A leucine on one strand of the target, the chaperone NapD from Rhodobacterales, lay where the helices and the long terminal loop of a 92-residue minibinder converged. Around it, the site offered a nonpolar patch bordered by charged side chains.

The target sequence was: MTEVVHISSLLLRADPQKFEQILAEVAKIEMAEVPLSDPSGKIIVTLETENQSAIVEALTQLQLLDGVVSASLVYHQTD

The starting binder was: QLSAYFIFINGIFTIIFSPGESPIGVSATKSILRITIRQLERIKKKLTSKKLKKFIKRVILKFKAVLKVLETLGDDDTKGFKYVPLKFELSQ

The predicted pose of the binder on its target:
Amino acid sequence: MTEVVHISSLLLRADPQKFEQILAEVAKIEMAEVPLSDPSGKIIVTLETENQSAIVEALTQLQLLDGVVSASLVYHQTD
Amino acid sequence: QLSAYFIFINGIFTIIFSPGESPIGVSATKSILRITIRQLERIKKKLTSKKLKKFIKRVILKFKAVLKVLETLGDDDTKGFKYVPLKFELSQ
């Protein structure tokens, strides 16, 4: 392992009526944090992962959550 | 000390983002993040430990990741973000 860490961020846009439910689901993702969120449904998610495939898996999982209108990868850098 | 840098960073964000109701909008949040990132870059340049530099680089990248999302939003696009402290731990 080269000790490379992937740092990425996503913008989730969620149905405001499901905002708390979606926050709870994101909290179950071990590699994810939600440093900033707004009850209008905007949720900023950061990921710290060992590879790119983990980012794709997390993005896909979040896009499929009931109430998530969109999930977009915004930023991705390796250290 | 890594724990000292962690306490400093979270202290800044805790003071800025009060739990519950946040009066701070997107524009103020972006400005604070830019200042914080600049300060962390200066701290990183003065460090001699490769381990500490790598840790601070990861912290900078996390804050940049948040900042980049905010840059996609309008200044009055939200009522105000609620902040939950980021975890910055080394597994040592």

That leucine was Leu36. The binder's third helix crossed the target's strands, covering Ile7, Leu11, Ile44 and Tyr75 and presenting basic side chains to Glu33, Glu48 and Asp79. The loop that followed ran along target residues 33 to 38, held in part by backbone hydrogen bonds. All structures and binding effects described here came from calculation rather than experiment. Each variant was made from, and compared with, the best design up to that point, termed the reference.

The first variant, p.Tyr83Phe, removed the hydroxyl from a loop tyrosine that rested on the target's Pro35 and Leu36. When this substitution was put into the binder, predicted affinity fell, and the starting design remained the reference. The phenylalanine kept Leu36 but lost Pro35. Proline rings often stack against aromatic side chains, and the more electron-rich ring of tyrosine may have been the better partner.

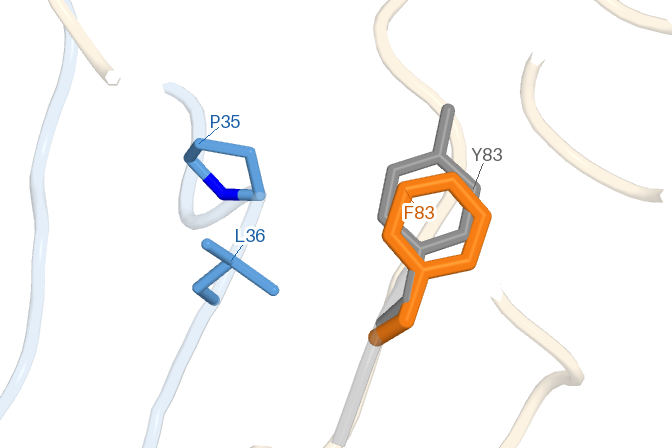
The p.Tyr83Phe substitution beside target Pro35 and Leu36, with the old side chain in gray, the new one in orange and target residues in blue. In every panel, a dashed line is a polar contact in that particular model; the discussion ignores those that don't recur across predictions.

The substitution p.Thr78Ala shortened a loop residue that lay against the target's Asp38. With it included, the binder was predicted to outbind the reference, and this variant became the new reference. Alanine still touched Asp38. Elsewhere, binder Val66 gained contact with target Leu36 and Ile44, while binder Phe81 lost Ile44. The smaller residue perhaps allowed the helix to settle closer to the nonpolar patch.

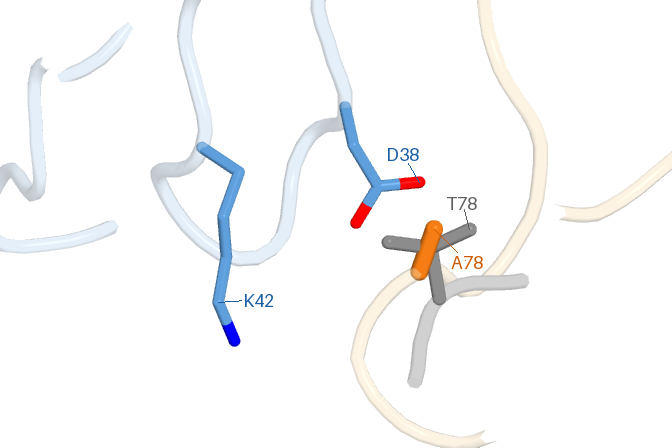
The p.Thr78Ala substitution with target Asp38 and Lys42.

In p.Val66Thr+p.Phe81Leu+p.Tyr83Phe, all three replaced residues had touched the target's Leu36. Val66 also met Pro35 and Ile44, Phe81 met Ser37 and Asp38, and Tyr83 met Pro35. Following these substitutions, the target was expected to be bound far worse than by the reference. No reliable binding arrangement emerged. A new hydroxyl and the loss of an aromatic ring could each have disturbed the packing around Leu36, but their effects could not be separated.

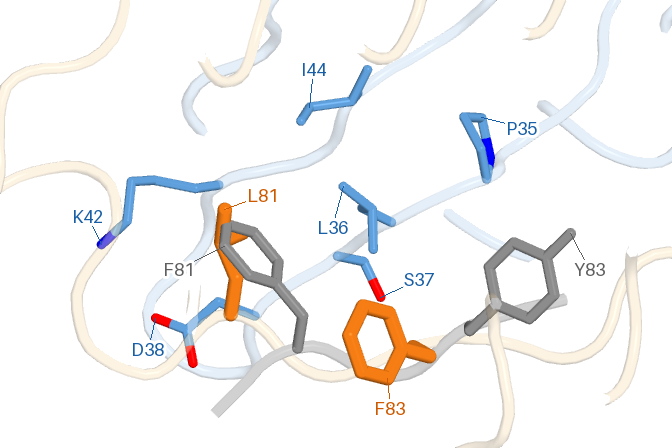
The p.Phe81Leu and p.Tyr83Phe substitutions with target Pro35, Leu36, Ser37, Asp38 and Ile44.

The variant p.Ala65Tyr+p.Gly80Ala+p.Lys82Arg altered three residues that made hydrogen bonds through their backbones: Ala65 to the target's Ser9, Gly80 to Asp38 and Lys82 to Ser37. Ala65 also lay against target Tyr75. The modeling suggested that the combination greatly loosened binding. The complex could not be placed with confidence. Tyrosine may have been too bulky for so close an approach, although removing the glycine could also have strained the loop.

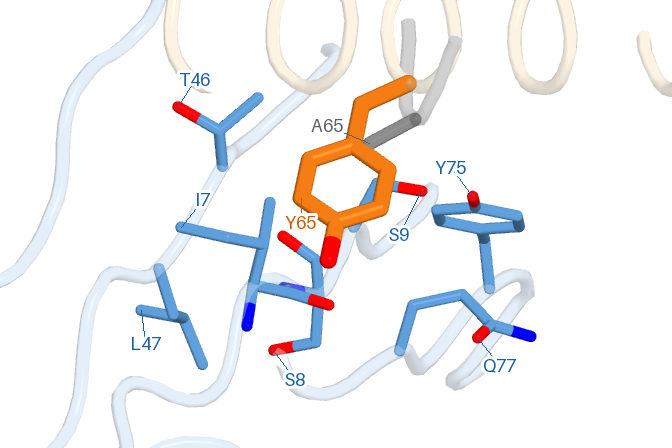
The p.Ala65Tyr substitution, laid onto the earlier design's pose, near target Ile7, Ser9, Tyr75 and Gln77.

Next, p.Tyr83Phe was made alone in the reference carrying Ala78, where the tyrosine still contacted the target's Pro35 and Leu36. The variant was classed as strongly affinity-lowering in the prediction. The Pro35 contact disappeared again, this time along with the hydrogen bond from the backbone of binder Lys79 to target Asp38. The agreement between two backgrounds suggested that tyrosine helped to seat the loop.

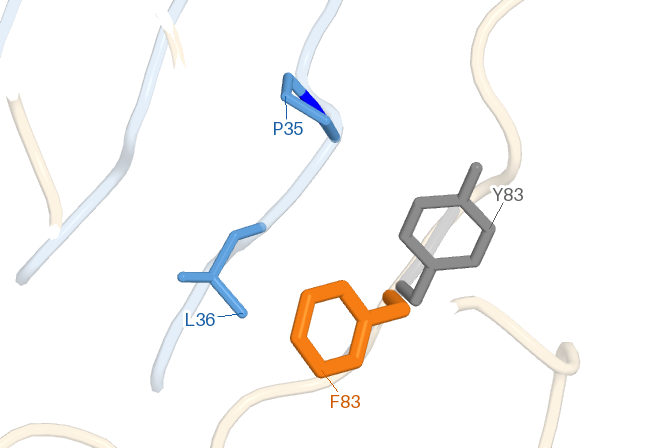
The p.Tyr83Phe substitution with target Pro35 and Leu36.

Three positions on the third helix changed in p.Lys57Gly+p.Lys64Gln+p.Ala65Met. Lys57 had leaned on the target's Asp79, Lys64 had grazed Tyr75, and Ala65 had sat against Ser9 and Tyr75. Checked in silico, the variant looked like a severe downgrade. Its position on the target was unresolved. Crowding by methionine, a helix weakened by glycine and the loss of positive charge were all plausible causes.

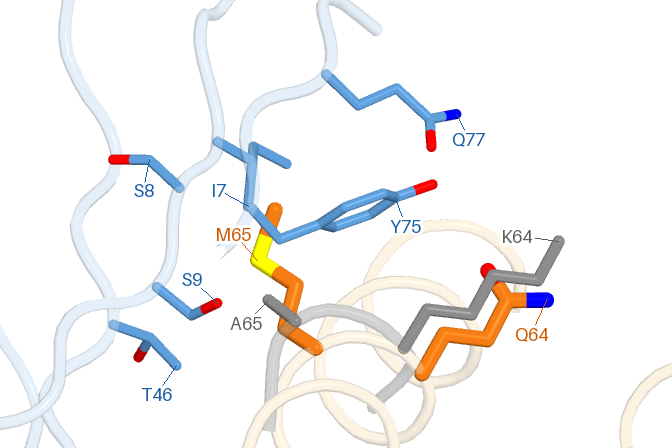
The p.Ala65Met and p.Lys64Gln substitutions near target Ile7, Ser9, Tyr75 and Gln77.

The variant p.Lys62Val+p.Leu70Phe+p.Phe81Leu involved both charged and nonpolar contacts. Lys62 had touched the target's Ile7 and formed salt bridges with Glu33 and Glu48, Leu70 had covered Leu36 and Ile44, and Phe81 had spanned Leu36 to Asp38. When these substitutions were introduced, computed affinity dropped sharply. No dependable model of the complex resulted. Valine could not have maintained the salt bridges, but the two changes of shape beside Leu36 may have mattered as much.

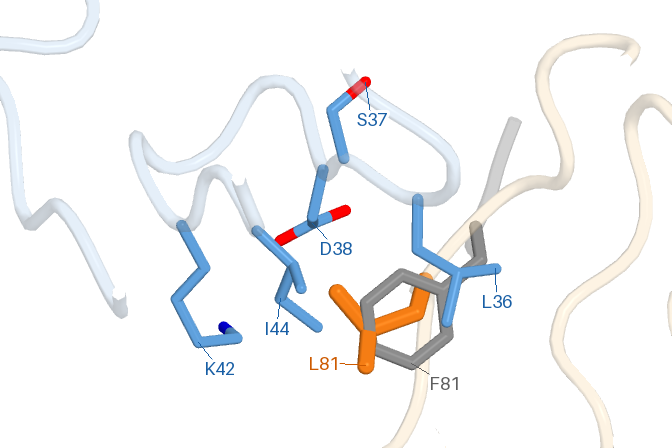
The p.Phe81Leu substitution with target Leu36, Ser37, Asp38, Lys42 and Ile44.

The single substitution p.Val69Phe enlarged a helix residue nestled among the target's Ser9, Leu11, Ile44 and Val74. With phenylalanine present, the binder was predicted to underperform the reference by a wide margin. It found no well-defined place on the target. Valine probably filled this shallow hollow already, so that an aromatic ring would have pushed the helix away.

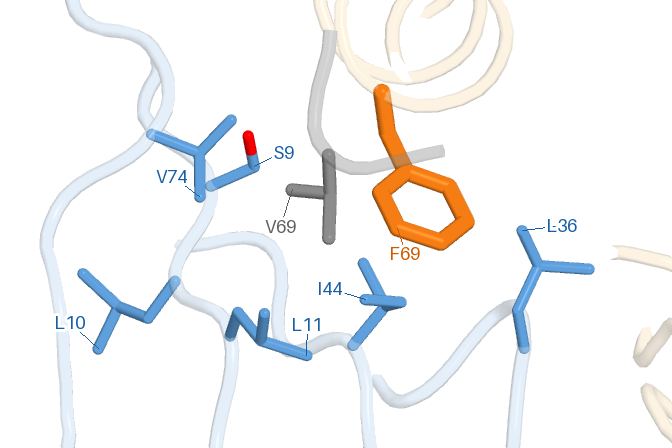
The p.Val69Phe substitution among target Ser9, Leu11, Ile44 and Val74.

In p.Leu61Arg+p.Tyr83Phe+p.Leu86Met, the original Leu61 had contacted the target's Ile7, Gln77 and Asp79, Tyr83 had contacted Pro35 and Leu36, and Leu86 had contacted Glu33 and Pro35. Following the changes, much poorer binding was predicted. The interface could not be modeled reliably. Arginine might have suited Asp79 while fitting poorly over Ile7, but p.Tyr83Phe had been unfavorable alone and could have accounted for the result.

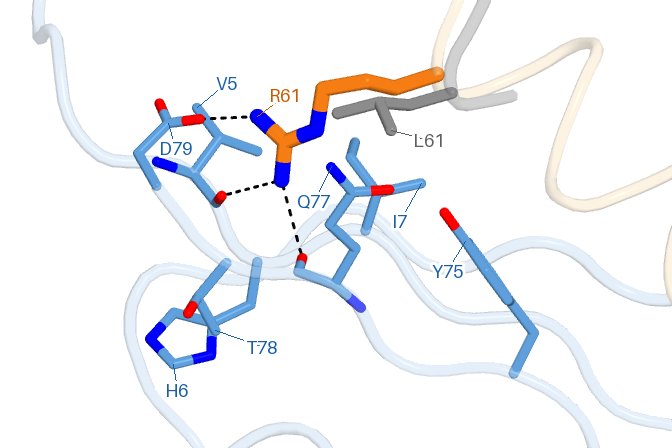
The p.Leu61Arg substitution near target Val5, Ile7, Gln77 and Asp79.

The substitution p.Phe81Leu was then examined by itself, replacing the ring that lay along the target's Leu36, Ser37 and Asp38. The modeled complex suggested that it loosened binding considerably. Leucine retained only Asp38. Binder Val66 lost target Leu36 and Ile44, and binder Lys62 lost Ile7. Binder Lys54 gained a hydrogen bond to the backbone of target Glu3, and binder Lys68 reached Val74, evidently without compensating. The ring appeared to support the placement of the helix as well as the loop.

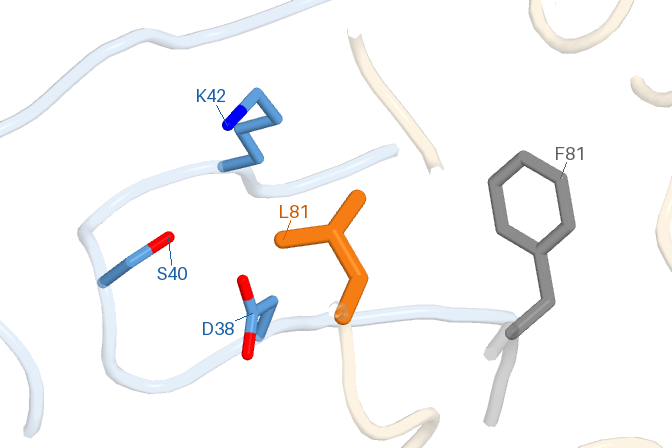
The p.Phe81Leu substitution, with the old binder laid onto the new pose, near target Asp38, Ser40 and Lys42.

The variant p.Lys62Ile+p.Lys68Ile+p.Tyr83His replaced the lysine that touched the target's Ile7 and paired with Glu33 and Glu48, the lysine against Tyr75, and the tyrosine on Pro35 and Leu36. It was rated as strongly affinity-lowering by computation. No trustworthy contacts could be assigned. Leaving the two glutamates without their lysine partner was a likely cost, though the other substitutions may have contributed.

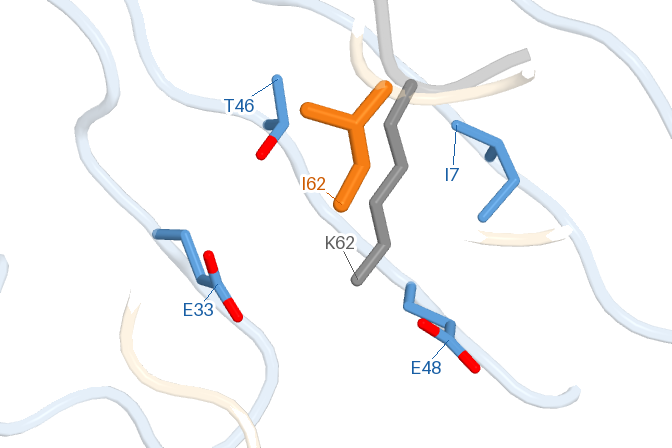
The p.Lys62Ile substitution with target Ile7, Glu33, Thr46 and Glu48.

With p.Ala65Glu, the alanine that touched the target's Tyr75 and hydrogen-bonded through its backbone to Ser9 was changed alone. On computational inspection, this looked like a major downgrade. The binder adopted no convincing orientation. Burying a carboxylate would have been costly, but the similar results of variants containing uncharged tyrosine or methionine here were also consistent with a simple lack of room.

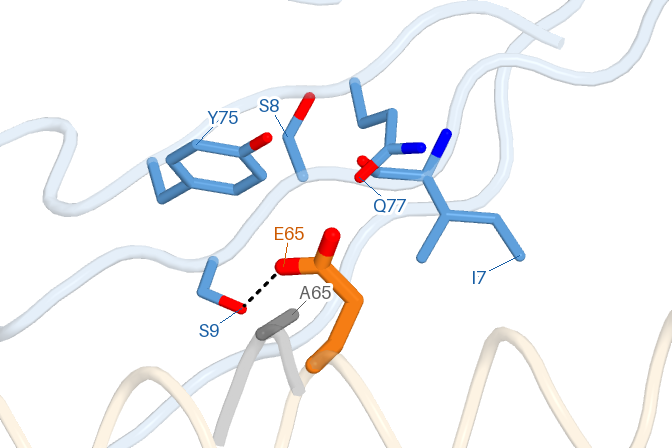
The p.Ala65Glu substitution near target Ile7, Ser9, Tyr75 and Gln77.

The substitution p.Phe81Tyr added a hydroxyl to the ring lying on the target's Leu36, Ser37 and Asp38. When it was put into the binder, predicted affinity fell steeply. Tyrosine preserved those contacts, yet binder Val66 lost target Leu36 and Ile44, and the backbone of binder Asp77 lost its hydrogen bond to target Lys42. Since leucine at position 81 had also cost Val66 these partners, the fit seemed to depend on the particular shape of phenylalanine.

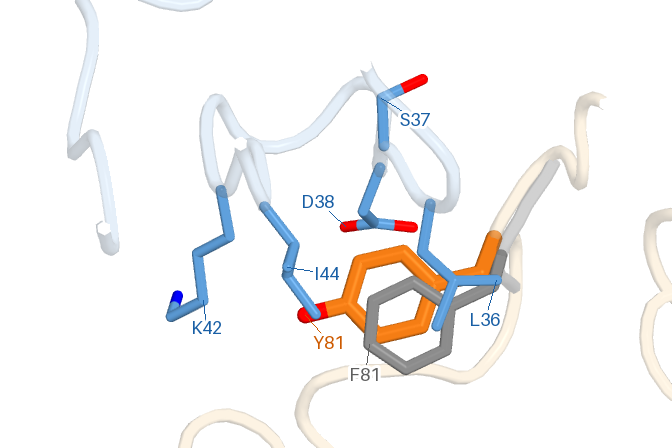
The p.Phe81Tyr substitution with target Leu36, Ser37, Asp38, Lys42 and Ile44.

Near the binder's C-terminus, p.Leu86Val shortened a side chain that rested on the target's Glu33 and Pro35. With valine included, the binder was expected to fall far short of the reference. Pro35 remained in contact, but Glu33 did not. The shorter reach may have loosened the end of the loop, although this local change did not readily explain so large an effect.

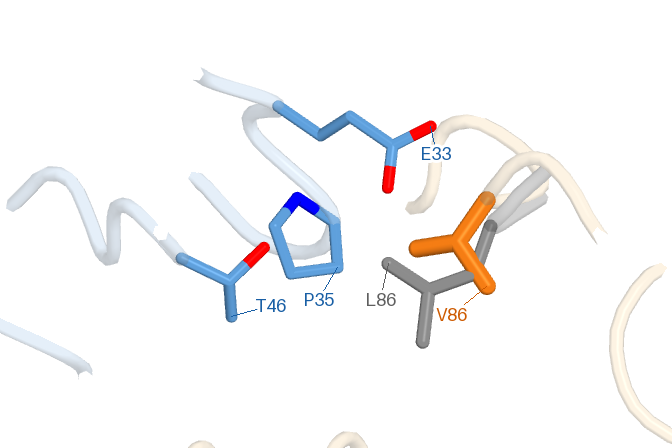
The p.Leu86Val substitution with target Glu33, Pro35 and Thr46.

In p.Lys57Ile+p.Ala65Asp+p.Tyr83Trp, the replaced lysine had touched the target's Asp79, the alanine Ser9 and Tyr75, and the tyrosine Pro35 and Leu36. Following these substitutions, the target was predicted to be bound much less well. The arrangement of the two proteins remained uncertain. Aspartate at position 65 plausibly shared the difficulties of glutamate, but its effect was not isolated.

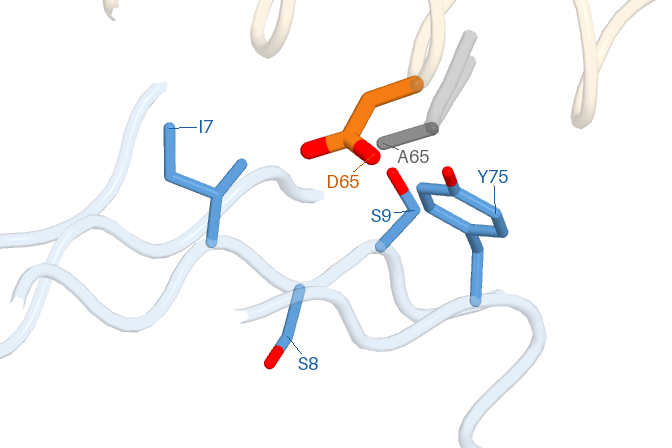
The p.Ala65Asp substitution near target Ile7, Ser8, Ser9 and Tyr75.

The variant p.Thr29Ala+p.Lys57Arg+p.Val84Thr changed a second-helix threonine that only brushed the target's Leu36, the lysine against Asp79, and a loop valine whose backbone paired with that of Pro35. The modeled complex suggested that the combination tightened binding, and it became the reference. Ala29 made no persistent target contact. Arg57 stayed against Asp79 and added a salt bridge to it, while Thr84 kept the backbone pairing and added a hydrogen bond to the backbone of target Val34. Both polar additions were plausible sources of the gain, but none of the three substitutions could be credited individually.

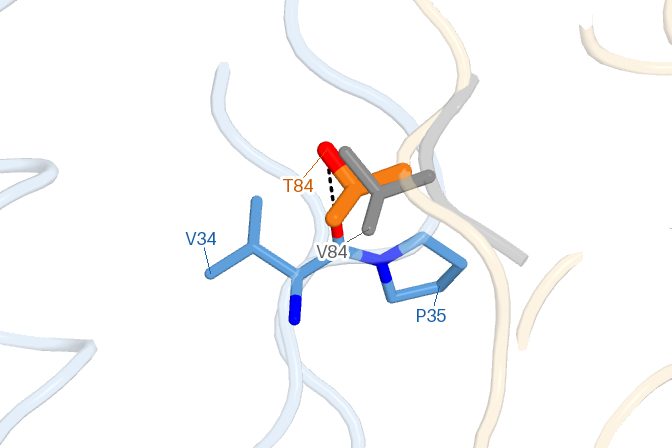
The p.Val84Thr substitution with target Val34 and Pro35.

This last variant was the best overall. It carried p.Thr29Ala+p.Lys57Arg+p.Thr78Ala+p.Val84Thr relative to the starting binder, had a confidently modeled interface, and was predicted to bind far better than that first design.

The final sequence was: QLSAYFIFINGIFTIIFSPGESPIGVSAAKSILRITIRQLERIKKKLTSKKLKKFIRRVILKFKAVLKVLETLGDDDAKGFKYTPLKFELSQ

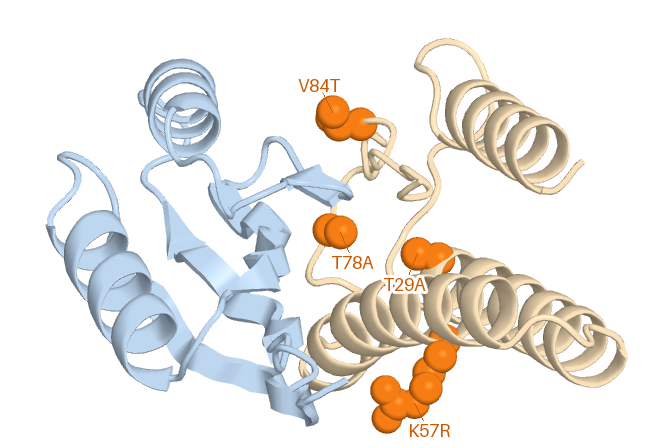
The whole final complex, with the target in pale blue, the binder in pale orange and the side chains that differ from the start as orange spheres.

For this target, the predictions favored a closely fitted nonpolar center, with binder Val66 and Leu70 over target Leu36 and Ile44, a compact valine at 69 beside Leu11 and Val74, and an alanine at 65 against Ser9 and Tyr75. Along the target's stretch from Glu33 to Asp38, they favored backbone hydrogen bonding supported by a small residue at binder position 78, phenylalanine at 81, tyrosine at 83 and leucine at 86. The best design also placed Arg57, Arg58 and Lys62 opposite the target's acidic Asp79, Glu48 and Glu33, and offered the hydroxyl of Thr84 to the backbone of Val34, although these residues were never tested singly. The changes most clearly disfavored were added bulk at 69, a larger or acidic side chain at 65, a shorter one at 86, and even conservative replacements of the aromatic residues at 81 and 83.